Scientist: What surface does this nanobody cover on its target, a KfrB domain-containing protein from Burkholderiales?

The target sequence is: MGIAPELFERLAQERPRLSDKSLAAARLVMVDGVRPGDAATRVGILPAQVSRTTRALYEAEAELRETGRLASISTDLVERNLDASYTLAVSQLRSQMGDDVVVSTAEANRTYSGSVKVRTDLHLVQDVGRGKVVVHELAKLDRVPQLGQSLDIAYSNDMRRPAQVSILGINQKRGGVSR

The starting binder is: QVQLVESGGGPVEAGGSLRLSCAASGRVPPNTWFAWFRQAPGKEREFLSVLLWGVGFSSIADSVKGRFTMSRDPAKITVYLQMNGLKPEDTAVYYCAATPGLFGGLRPLDPGDFDWGQGTQVTVSS

Colleague: A largely helical patch, including the target's Ile73, Leu77, Asn81, Leu122 and Ala139. Numbering is sequential along each chain, with no antibody scheme. Every structure and binding verdict here comes from computation rather than experiment.

Scientist: With the starting binder as the reference, would p.Gly54Trp in CDR2 make a stronger or weaker binder?

Colleague: Weaker, by prediction. Glycine only grazes target Val144, whereas tryptophan lies against Asp142, Arg143 and Val144. Binder Asn31 also gains a hydrogen bond to the target's Ala139 backbone, so the contacts don't explain the drop.

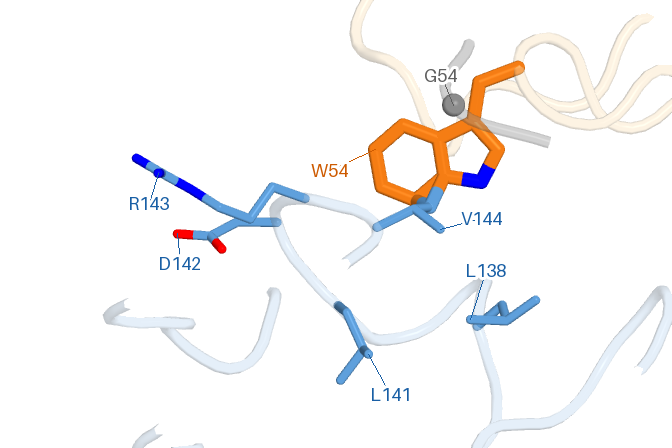
The p.Gly54Trp swap near target Asp142, Arg143 and Val144, with the old residue gray, the new orange and target residues blue. Here and below, any dashes link polar atoms that lie close in one sampled model; the text follows the consensus of the predictions, so the two can differ.

Scientist: What verdict would you give p.Val50Thr in CDR2 with p.Pro108Ser in CDR3?

Colleague: Very unfavourable; predicted binding falls sharply. In the reference, Val50 has no stable target contact and Pro108 rests on target Thr75. The mutant cannot be placed reliably. Both swaps add polarity, but neither can be blamed alone.

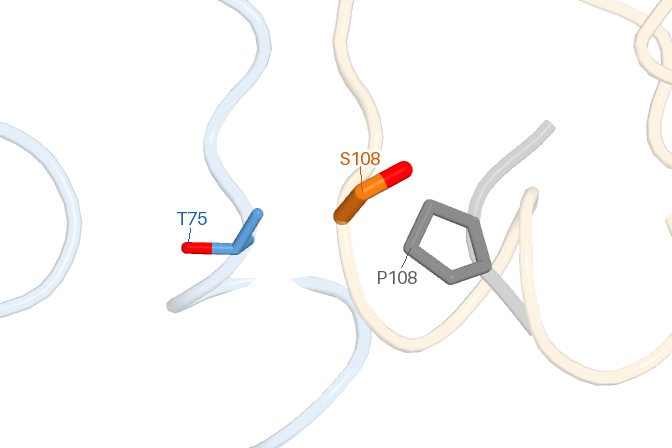
The p.Pro108Ser swap with target Thr75.

Scientist: Does the CDR1 mutant p.Asn31Pro lose affinity?

Colleague: Yes, a large loss is predicted. Asparagine sits against target Ala139, while the mutant has no trustworthy bound arrangement. Proline restricts the backbone and removes its amide hydrogen, which may distort the loop.

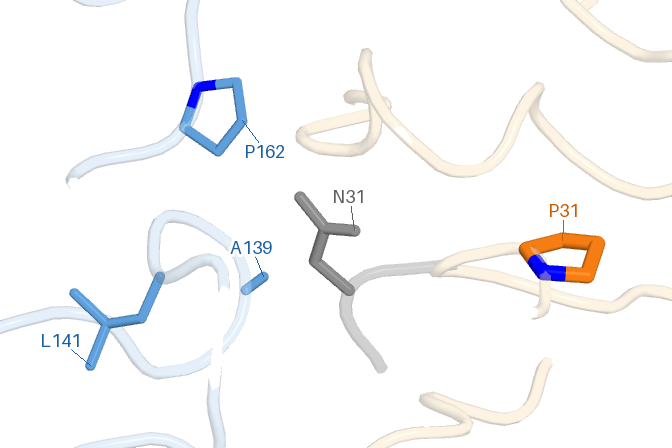
The p.Asn31Pro mutant laid onto the reference pose, with target Ala139, Leu141 and Pro162.

Scientist: Does p.Phe57Tyr in CDR2 tend to improve or spoil binding?

Colleague: It is predicted to spoil it. Both rings contact target Asn81, Asp121 and Leu122. Tyrosine adds a hydrogen bond to Asn81, and binder Val55 reaches target Leu138. Perhaps stripping water from the hydroxyl costs more than that bond repays.

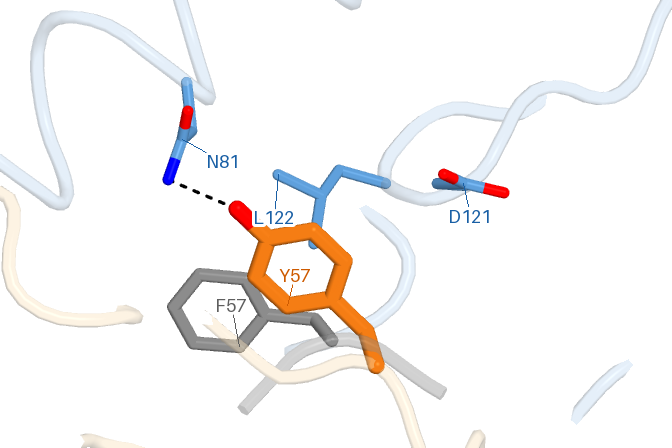
The p.Phe57Tyr swap with target Asn81, Asp121 and Leu122.

Scientist: Up, down or flat: binding after p.Phe57Asn and p.Ser59Ala, both in CDR2?

Colleague: Far down in the model, with no dependable placement. The pair removes both the ring against target Leu122 and the hydroxyl of Ser59, a residue that touches target Leu77 and hydrogen-bonds to Asn81. Either loss could matter.

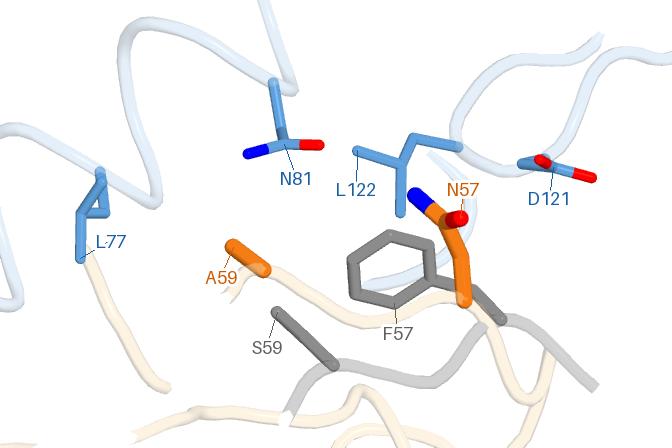
The p.Phe57Asn and p.Ser59Ala swaps with target Leu77, Asn81, Asp121 and Leu122.

Scientist: Does the nanobody bind better with p.Pro108Ile?

Colleague: No, it is expected to bind worse. Proline's contact with target Thr75 goes, and isoleucine finds no lasting partner, although binder Asn31 picks up target Leu141. Being hydrophobic is apparently not enough here.

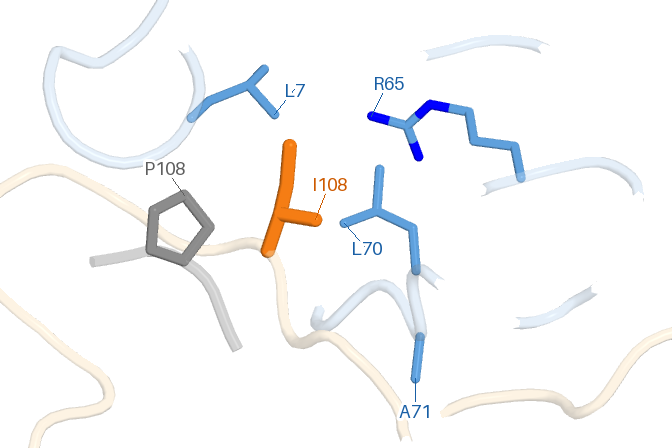
The p.Pro108Ile swap, with the old binder laid onto the new pose beside target Leu7, Arg65, Leu70 and Ala71.

Scientist: Would you call the p.Asn31Arg mutant stronger or weaker?

Colleague: Much weaker, as modelled. Arginine keeps asparagine's contact with target Ala139, reaches Pro162 and hydrogen-bonds to the Arg160 backbone. But binder Trp33 loses target Ala139, so the longer side chain may disturb neighbouring packing.

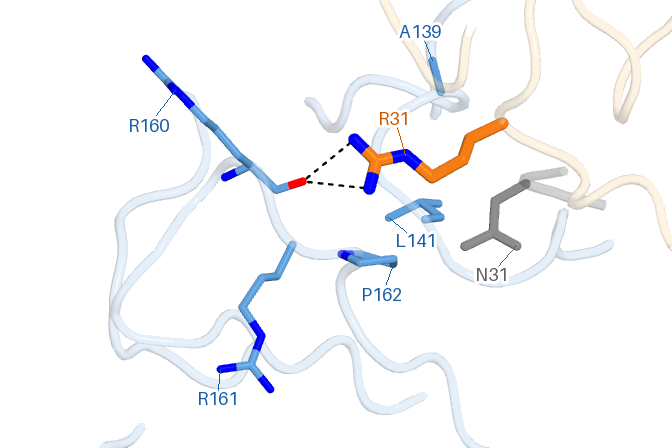
The p.Asn31Arg swap with target Ala139, Arg160 and Pro162.

Scientist: What is your verdict on p.Leu102Val in CDR3?

Colleague: Neutral; predicted binding is flat. Leucine skims target Arg160 and Arg161, while the shorter valine settles against both and Pro162. The closer contact brings no evident benefit, and the swap is not kept.

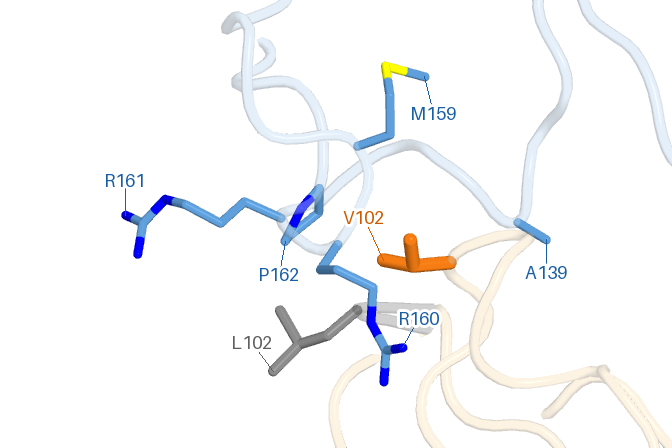
The p.Leu102Val swap, with the old binder laid onto the new pose beside target Arg160, Arg161 and Pro162.

Scientist: Is affinity lost with p.Leu52Val and p.Gly54Ser together in CDR2?

Colleague: Yes, the computed loss is large. Valine retains leucine's contact with target Ala139, and serine merely brushes Leu138, Ala139 and Val144. Binder Pro30, Asn31 and Trp33 even gain contacts, leaving the size of the loss unexplained.

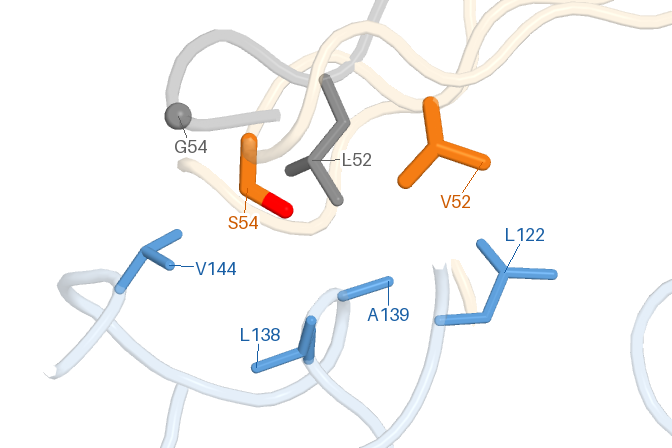
The p.Leu52Val and p.Gly54Ser swaps with target Leu122, Leu138, Ala139 and Val144.

Scientist: Would p.Trp33Tyr in CDR1, with p.Pro108Gln, improve or spoil binding?

Colleague: Spoil it badly, the prediction says. Tyrosine meets target Ala139 as tryptophan does, but glutamine trades proline's seat on target Thr75 for a glancing touch on Ser72. Binder Phe37 gains target Ile73. Losing proline may contribute, as other swaps there suggest, but the two effects cannot be separated.

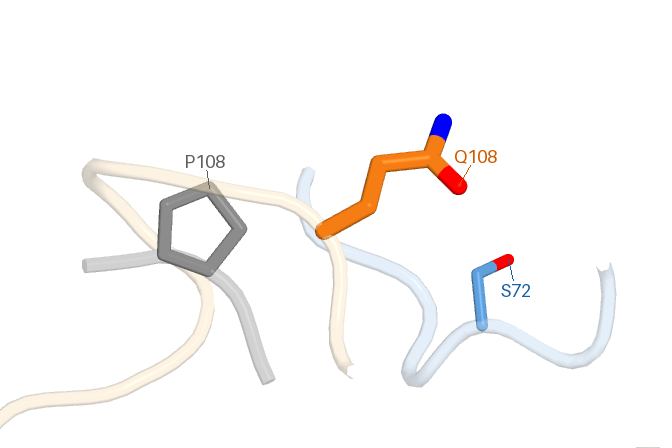
The p.Pro108Gln swap, with the old binder laid onto the new pose beside target Ser72.

Scientist: Is binding up, down or flat after p.Trp33Met?

Colleague: Down, by prediction. Tryptophan leans on target Ala139, whereas methionine hardly reaches Ile73. Binder Leu102 and Phe103 gain target Val78 and Arg160 respectively, yet a flexible chain seems a poor substitute for the broad, rigid ring.

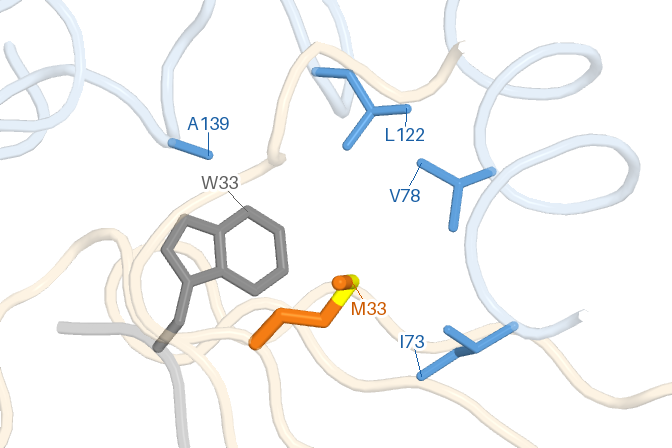
The p.Trp33Met swap with target Ile73, Val78, Leu122 and Ala139.

Scientist: Is binding better with p.Phe57Glu and p.Ser59Phe?

Colleague: No, far worse in the model, which finds no convincing bound position. A carboxylate replacing the ring beside target Asp121 could be repelled, and phenylalanine cannot supply serine's side-chain hydrogen bonding near target Asn81. Either explanation is tentative.

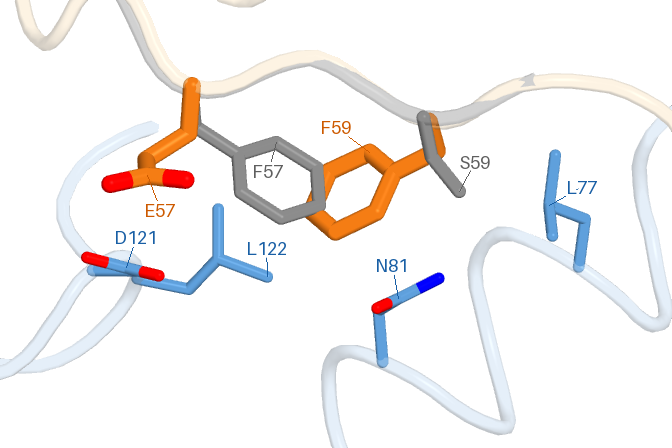
The p.Phe57Glu and p.Ser59Phe mutant laid onto the reference pose, with target Leu77, Asn81, Asp121 and Leu122.

Scientist: If p.Leu52Phe is made, is the binder stronger or weaker?

Colleague: Stronger, as predicted, and this mutant becomes the reference. Leucine contacts target Ala139, while phenylalanine spans Leu122, Leu138 and Ala139, probably filling that hydrophobic patch better. Binder Asn31 gains a hydrogen bond to the target's Ala139 backbone and framework Phe37 meets target Ile73, though binder Val55 leaves target Val144.

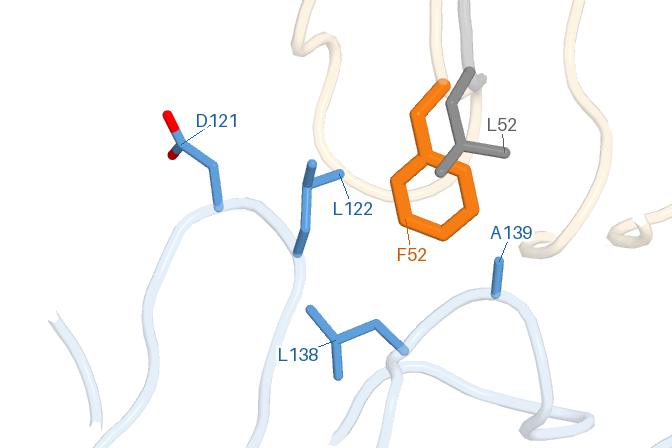
The p.Leu52Phe swap with target Leu122, Leu138 and Ala139.

Scientist: What verdict does p.Gly101His in CDR3 get?

Colleague: Neutral; computed binding holds level, so the reference stays. A faint contact with target Ala139 becomes an equally faint one with Arg160. The binder shifts, losing its Asn31 hydrogen bond and its Phe37 contact with target Ile73. Neither residue at this position appears to provide much grip.

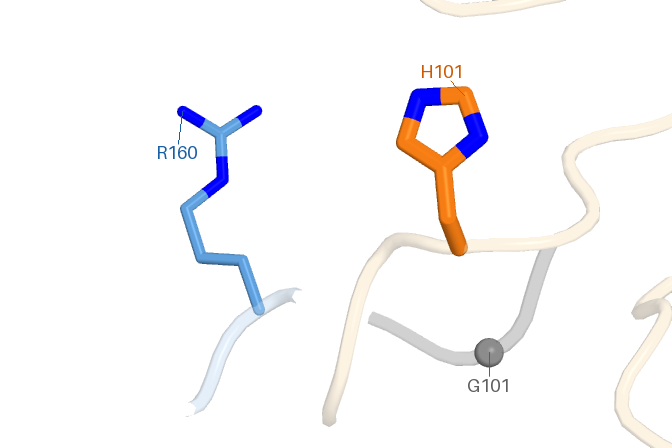
The p.Gly101His swap, with the old binder laid onto the new pose beside target Arg160.

Scientist: Does the mutant with p.Phe52Asp and p.Gly101Gln lose affinity?

Colleague: Yes, predicted affinity drops steeply, and no reliable complex emerges. Aspartate puts a charge where the ring covers target Leu122, Leu138 and Ala139. That seems the likelier cause, since glycine only grazes Ala139, but glutamine may contribute.

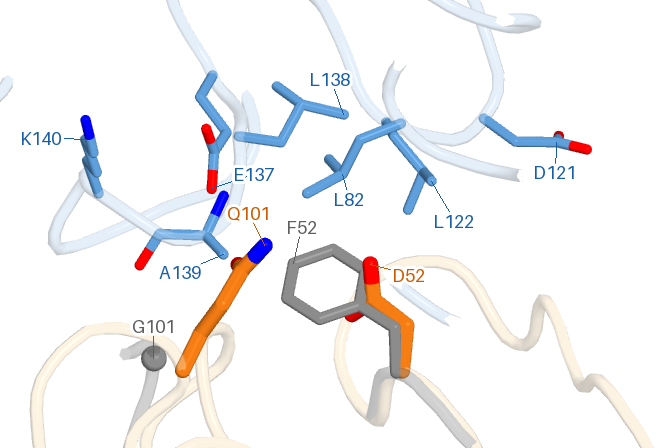
The p.Phe52Asp and p.Gly101Gln mutant laid onto the reference pose, with target Leu122, Leu138 and Ala139.

Scientist: Do p.Val55Thr in CDR2 and p.Leu102Ala tend to improve or spoil binding?

Colleague: They improve predicted binding, and both join the reference. Threonine keeps valine's contact with target Asp121 and adds a hydrogen bond to its backbone, plausibly because it offers a hydroxyl in a similar shape. Alanine meets target Arg161 and Pro162, where leucine meets Arg160. The binder moves, and its Phe37 leaves target Ile73. Neither swap earns the credit alone.

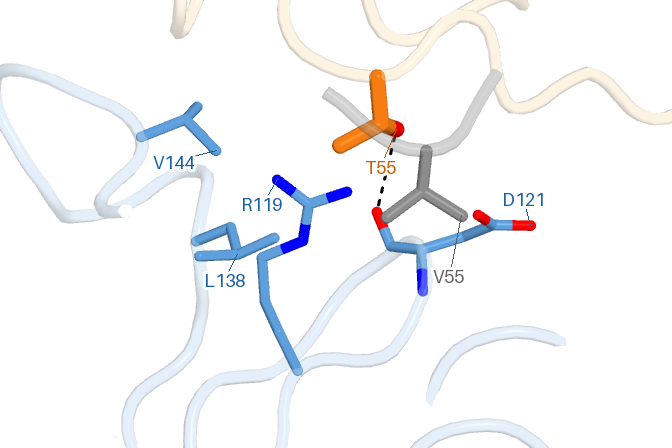
The p.Val55Thr swap with target Arg119, Asp121, Leu138 and Val144.

Scientist: Up, down or flat after p.Gly112Asn in CDR3?

Colleague: Up in the model, so it is kept. Glycine just brushes target Arg10, and asparagine has no persistent target contact, suggesting an indirect effect through loop shape. The binder repositions, and its Arg107 lies against target Leu82 and forms a salt bridge with Glu137. Binder Trp33, Phe37 and Pro111 give up target Ala139, Ala71 and Arg69 respectively.

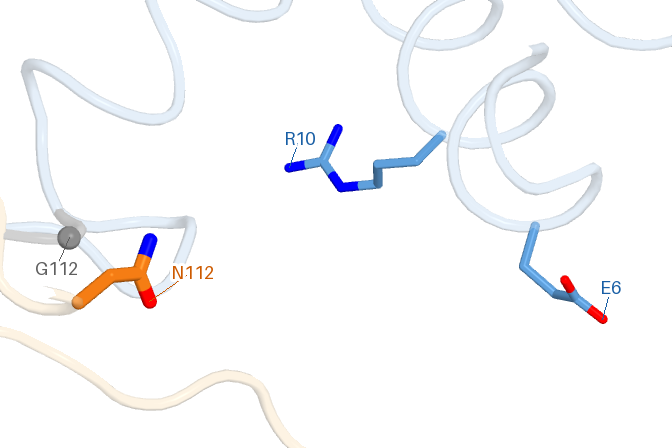
The p.Gly112Asn swap with target Glu6 and Arg10.

Scientist: Which design comes out best overall?

Colleague: The one carrying p.Leu52Phe, p.Val55Thr, p.Leu102Ala and p.Gly112Asn. It is predicted to bind far better than the start, with a confidently modelled interface.

Its sequence is: QVQLVESGGGPVEAGGSLRLSCAASGRVPPNTWFAWFRQAPGKEREFLSVLFWGTGFSSIADSVKGRFTMSRDPAKITVYLQMNGLKPEDTAVYYCAATPGAFGGLRPLDPNDFDWGQGTQVTVSS

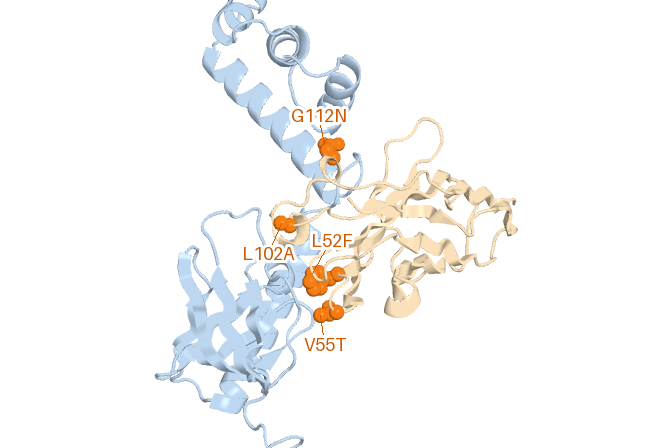
The whole final complex, with the target pale blue, the binder pale orange and side chains that differ from the start as orange spheres.

Scientist: So what does this target want from a binder?

Colleague: The predictions favour aromatic side chains around target Leu122: binder Trp33, which also reaches target Val78; Phe52, covering target Leu138 and Ala139; and Phe57, beside target Asn81. Binder Phe37, Phe47, Leu109, Pro111 and Phe114 form a second hydrophobic cluster around target Ile73, with binder Pro108 on target Thr75.

Well-placed polar groups accompany that packing in the favoured design: binder Ser59 to target Asn81, Thr55 to the target's Asp121 backbone, and Arg107 to target Glu137. The binder's Thr55 and Ala102 are supported only as a pair, and its Asn112 seems to help indirectly.

The predictions also favour keeping binder Asn31, Gly54 and Pro108, and avoiding smaller, polar or charged replacements for Trp33, Phe52 and Phe57, although much of that evidence comes from paired swaps. Extra contacts alone are a poor guide, since several mutants gain them while predicted binding falls.